User: I have a nanobody designed against a DUF2493 domain-containing protein. How does it sit on its target?

Target: MRVLICAGRYYADSRLCRRVLEAFQRLHEVRVVIHGGSQFLGAHIEDWARETGAHIVRYPPNWQLHGKHAERLRNSFMLADSRPDIVLALPGGEDTEELLAQARVRGIQTLSVDAQ

Starting nanobody: QWQLVESGGGLVQAGGSLRLSCTASGFTFSILIMGWYRQTAGNEREWVAFISNGGNTAYADSVKGRFTISRDNAKNTVYLQMNSLKPEDTAVYYCAAAGSTPSYSPHWGQGTPVTVSS

Reply: It uses all three CDR loops and part of its framework. Every structure and binding effect described here is a computational prediction rather than a laboratory measurement. Numbering is sequential along each chain and follows no antibody scheme.

Along one target helix, binder Leu32 rests on Arg26, Ile33 on Ala23 and Leu27, and Ala98 on Arg26 and Leu27. Binder Asn56 touches target Leu16 and hydrogen-bonds to Arg19. Binder Trp47 and Phe50 cover target Leu111, while Tyr37 and Trp47 meet target His28. Binder Thr57, Tyr59 and Asp61 pair backbone to backbone with target Asp114, Ser112 and Thr110, and Asp61 also forms a salt bridge with target Arg104.

User: Call the best design so far the parent, and compare each mutant with it. Tell me if Leu32Phe in the binder compromises binding.

Reply: Yes, predicted binding is severely compromised. In the parent, this CDR1 leucine lies against target Arg26, but the mutant cannot be placed reliably on the target. An aromatic ring can stack on arginine in principle, so the trouble may be fitting a larger, stiffer side chain here.

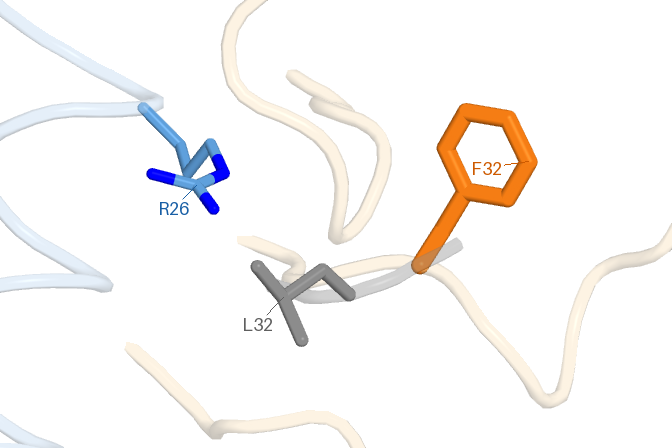
Leu32Phe beside target Arg26, with the old side chain in gray, the new one in orange and the target's residues in blue. The close-ups each come from a single predicted structure, whose polar contacts are dashed; the description keeps to bonds found in a majority of the models.

User: Would Ala98Phe hurt how this binder sticks to the target?

Reply: Yes, it's predicted to hurt badly. Ala98, in CDR3, tucks its methyl group against target Arg26 and Leu27. With phenylalanine, no trustworthy bound arrangement emerges, which suggests there is too little room for a ring against the helix.

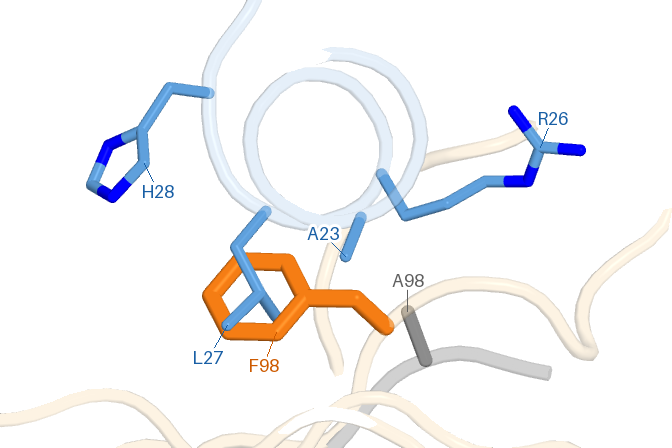
Ala98Phe laid onto the parent's pose, with target Ala23, Arg26, Leu27 and His28.

User: What's your verdict on Phe50Val/Thr57Ser: a help, a hindrance, or neither?

Reply: A major hindrance, as modelled. In the parent's CDR2, Phe50 contacts target Leu111 and Thr57 hydrogen-bonds to target Asp114. The mutant has no convincing fit. Valine offers less hydrophobic surface, and serine lacks the branching that favors an extended backbone. Either could matter, and this pair doesn't separate them.

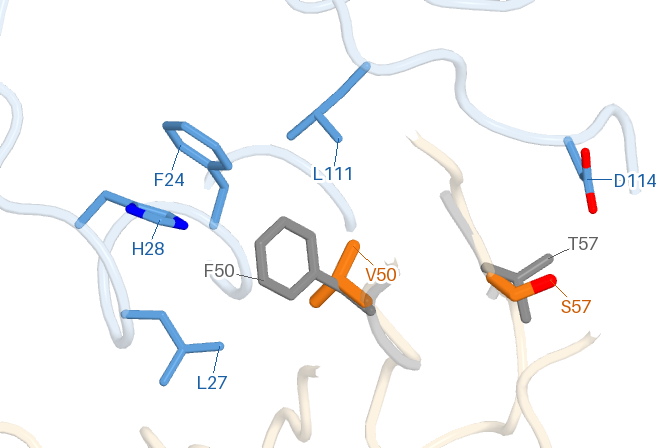
Phe50Val/Thr57Ser laid onto the parent's pose, with target Phe24, Leu27, His28, Leu111 and Asp114.

User: Is the Leu32Tyr mutant worth synthesizing if my goal is tighter binding?

Reply: No, it's expected to bind far worse. Once tyrosine replaces the leucine against target Arg26, the binder's placement becomes uncertain. Phenylalanine behaves the same way, so the position seems to suit leucine's shape better than a ring, with or without a hydroxyl.

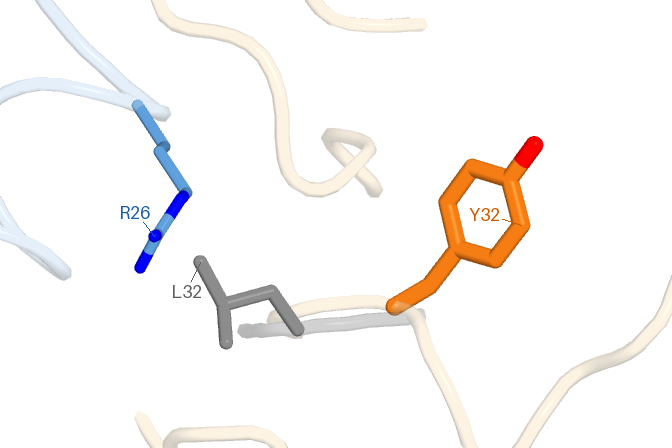
Leu32Tyr next to target Arg26.

User: I'm thinking about Phe50Asn for the binder. Worth it?

Reply: Probably not; binding is predicted to fall sharply. A small polar amide replaces the ring that covers target Leu111, and the complex is no longer well defined. This single swap shows that position 50 is sensitive by itself, plausibly because it needs a large hydrophobic group. That would fit the valine mutant too.

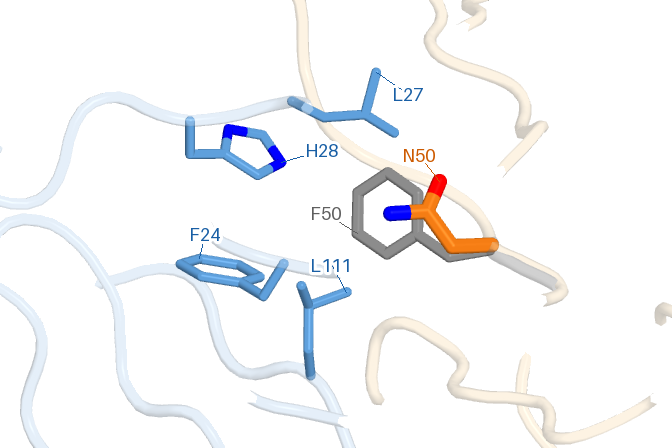
Phe50Asn overlaid on the parent's pose, with target Phe24, Leu27, His28 and Leu111.

User: Tell me if Ala98Asp compromises binding.

Reply: Yes, computed binding suffers greatly. Aspartate might seem a good partner for target Arg26, but the mutant finds no dependable pose. The alanine also touches target Leu27, so a carboxylate probably crowds the spot and has to give up water beside a nonpolar surface.

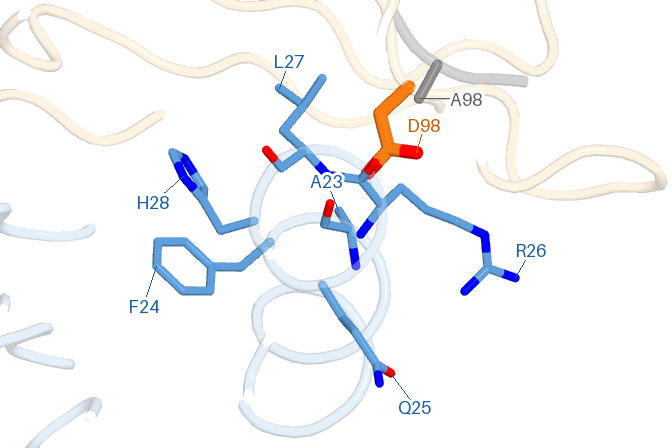
Ala98Asp overlaid on the parent's pose, with target residues Ala23 through His28.

User: Would Asn56Ser/Ser100Gly hurt how the binder sticks?

Reply: No, the prediction shows no real effect, although the binder shifts. Position 56 leaves target Leu16 and Arg19 for Leu111 and Ser112, hydrogen-bonding to the latter's backbone. Binder Ser100 only grazes target Arg26, and glycine there makes no lasting contact.

Elsewhere, binder Ile33 trades target Ala23 for Leu111, and binder Tyr37 moves its hydrogen bond from target His28 to the Leu27 backbone. Binder Leu32 gains target Arg19, while Trp47 loses target Ile86. The changes appear to cancel, and neither swap is kept.

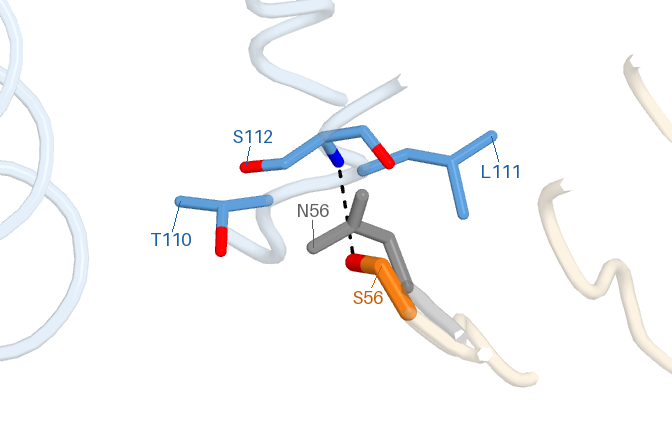
Asn56Ser with the parent laid onto the new pose, near target Thr110, Leu111 and Ser112.

User: Could you give me your verdict on Pro106Val: help, hindrance, or neither?

Reply: Neither, really, by the prediction. Valine settles against target Arg26 and Leu27, which the CDR3 proline only brushes. However, binder Asp61 loses hydrogen bonds to target Thr110 and Ser112, and binder Thr101 loses its backbone bond to target Arg26. Those losses may offset the closer packing. Proline stays.

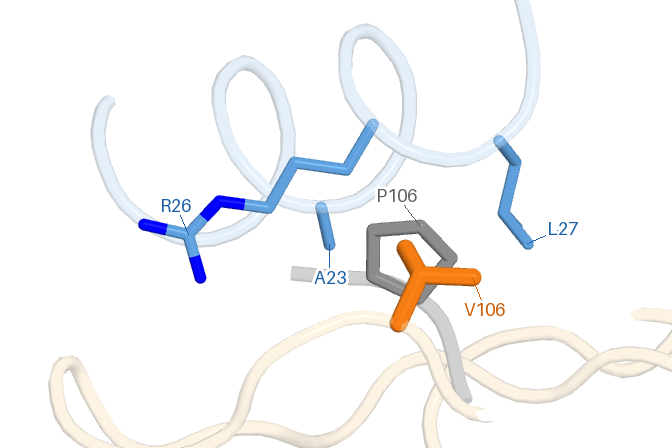
Pro106Val with the parent laid onto the new pose, near target Ala23, Arg26 and Leu27.

User: Is Ile33Tyr worth synthesizing for tighter binding?

Reply: No, it's predicted to bind worse. The CDR1 isoleucine sits on target Ala23 and Leu27. Tyrosine keeps Ala23, reaches target Glu22 and Arg26, and hydrogen-bonds to Glu22 and the Arg19 backbone, but gives up Leu27. Since hydrogen bonds must compete with water, they may not repay the lost hydrophobic fit. The starting design remains the parent.

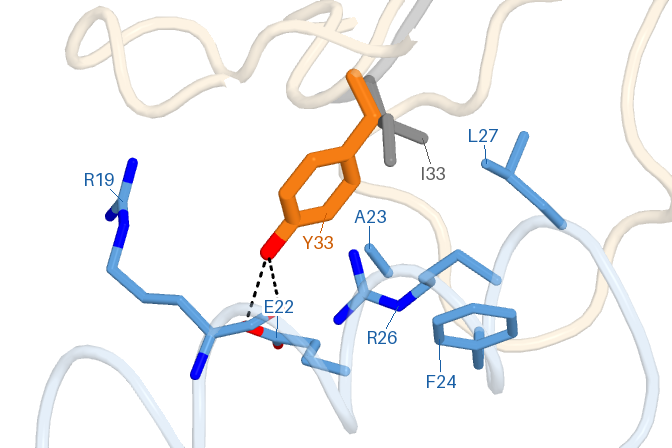
Ile33Tyr among target Arg19, Glu22, Ala23, Arg26 and Leu27.

User: I'm considering Ser103Arg. Worth it?

Reply: Probably, yes. A gain in binding is predicted. Ser103, in CDR3, scarcely reaches target Arg26, whereas the longer arginine forms a salt bridge with target Glu22 and lies against Gln25. It also comes near the like charge of target Arg26, but the new contacts apparently outweigh that repulsion. This mutant becomes the parent.

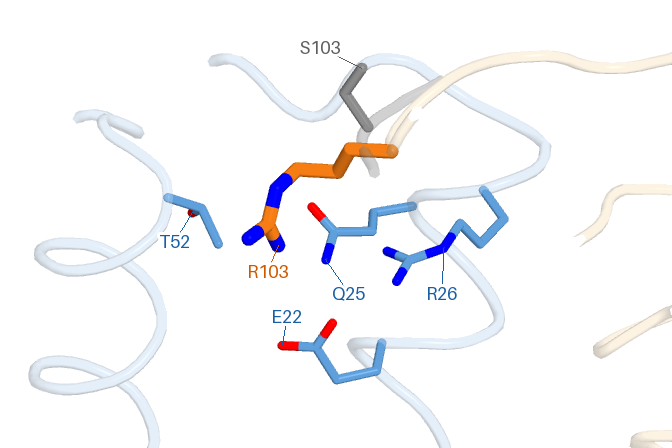
Ser103Arg with target Glu22, Gln25 and Arg26.

User: Tell me if Leu32Glu/Ser105Trp compromises binding.

Reply: Yes, a large loss is predicted. In the parent, Leu32 leans on target Arg26 and Ser105 shares a backbone hydrogen bond with that same residue. The mutant has no credible docked position. Glutamate may spoil the leucine's packing, or tryptophan may crowd CDR3, but neither can be singled out. Both are dropped.

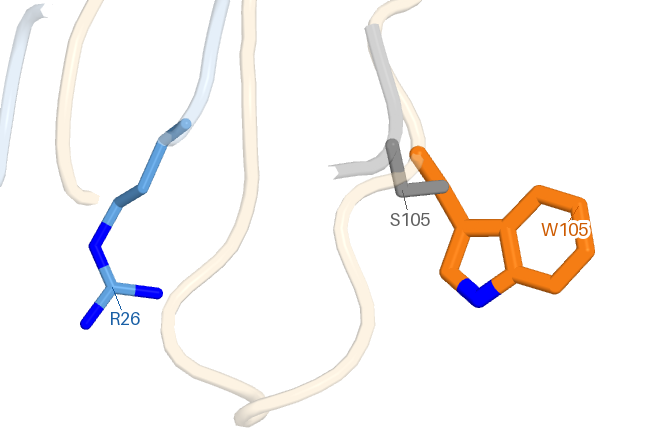
The Ser105Trp swap beside target Arg26.

User: Would Asn53Asp hurt the binder's hold on the target?

Reply: No, little effect is expected. Neither asparagine nor aspartate at this CDR2 position makes a consistent target contact, so the added charge likely has no close partner. Binder Asp61 picks up some packing against target Arg104, without a clear benefit. The parent keeps Asn53.

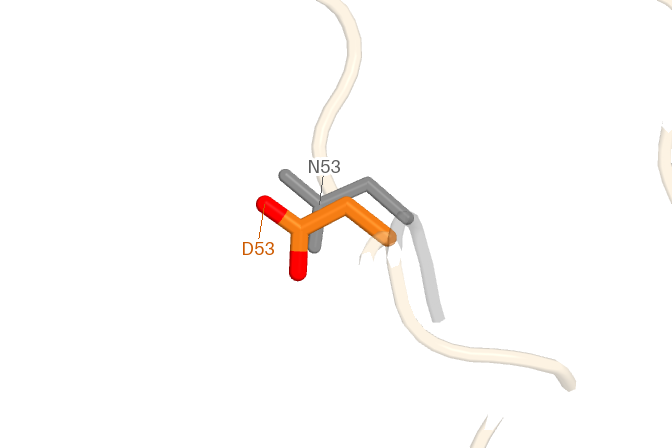
Asn53Asp, with no target residue near enough to draw.

User: And your verdict on Ser105Gly: help, hindrance, or neither?

Reply: Neither, as computed. The backbone hydrogen bond to target Arg26 disappears, and neighboring binder Tyr104 comes away from target Leu27, His28 and Glu29. That so little changes overall suggests these CDR3 contacts contribute only modestly. The swap isn't carried forward.

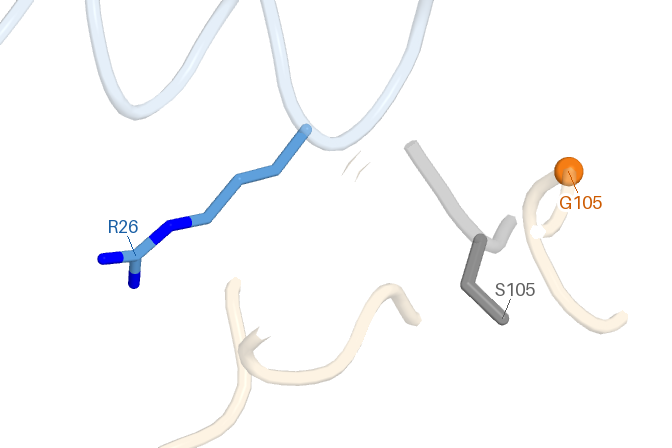
Ser105Gly near target Arg26.

User: If I want tighter binding, is Ser52Thr worth making?

Reply: Yes, likely worth it, as predicted binding improves. Ser52, in CDR2, has no stable contact, while threonine rests on target Ala23. Its extra methyl group plausibly fills a small nonpolar gap. Binder Trp47 also gains target Leu27 while losing Met1, and binder Asp61 packs against target Thr110. Thr52 joins Arg103 in the new parent.

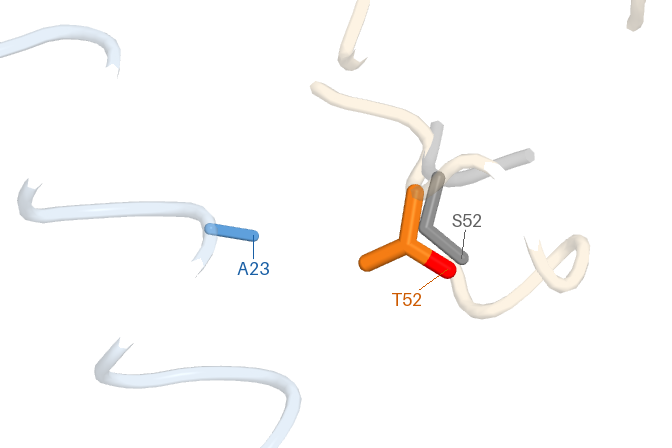
Ser52Thr beside target Ala23.

User: I'm thinking about Gly54Ala/Asn56Asp. Worth it?

Reply: Probably, yes. Modelled binding strengthens. Asp56 keeps the contact with target Leu16 and turns the hydrogen bond to target Arg19 into a salt bridge, adding charge with almost no change in shape. Ala54 just skims Arg19, where glycine has no regular contact. The salt bridge is a plausible explanation, but neither swap is tried alone, so the gain belongs to the pair. Both enter the parent.

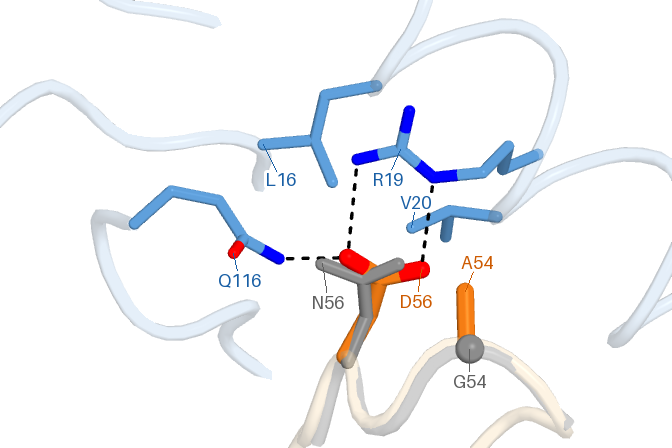
Gly54Ala/Asn56Asp with target Leu16, Arg19, Val20 and Gln116.

User: Tell me if Ala98Leu compromises binding.

Reply: Yes, heavily, according to the prediction. Where alanine fits against target Arg26 and Leu27, leucine leaves the binding mode unresolved, and it isn't kept. Aromatic, acidic and aliphatic replacements all fare much worse here, which points to size as the shared problem.

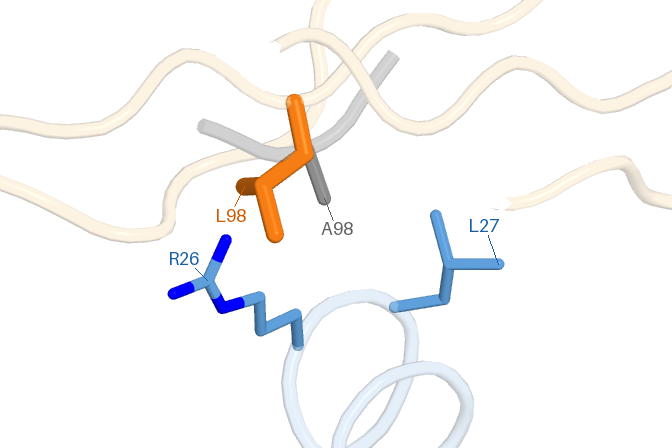
Ala98Leu against target Arg26 and Leu27.

User: Which design comes out best overall?

Reply: The one carrying Ser52Thr/Gly54Ala/Asn56Asp/Ser103Arg. It is predicted to bind far better than the starting design, and its interface is modelled with confidence.

Final nanobody: QWQLVESGGGLVQAGGSLRLSCTASGFTFSILIMGWYRQTAGNEREWVAFITNAGDTAYADSVKGRFTISRDNAKNTVYLQMNSLKPEDTAVYYCAAAGSTPRYSPHWGQGTPVTVSS

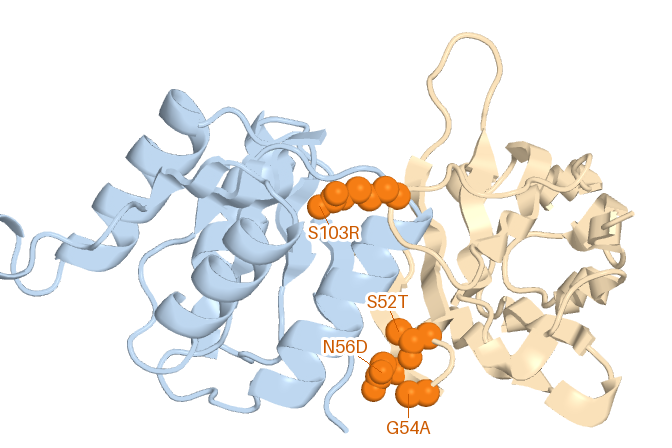
The whole final complex, with the target in pale blue, the binder in pale orange and the side chains that differ from the start as orange spheres.

User: So what does this target want from a binder?

Reply: The predictions favor a hydrophobic center beside a run of backbone pairing. In the final design, binder Trp47 and Phe50 cover target Phe24, Leu27 and Leu111, Ile33 meets target Ala23 and Leu27, and Tyr37 holds target His28. Binder Thr57, Tyr59 and Asp61 pair along the target backbone from Asp114 to Thr110, with Asp61 bridging to target Arg104.

Around that center, they favor threonine at binder position 52 against target Ala23, and aspartate at 56 facing target Arg19, together with alanine at 54. Arginine at 103 is favored too, though its salt bridge to target Glu22 isn't among the final design's main contacts, so the reason is less certain.

They argue against enlarging binder Ala98, shrinking Phe50, or putting aromatic rings at positions 32 and 33. Extra contacts alone don't guarantee a gain: the predicted improvements keep the central side chains and adjust fit and charge around them.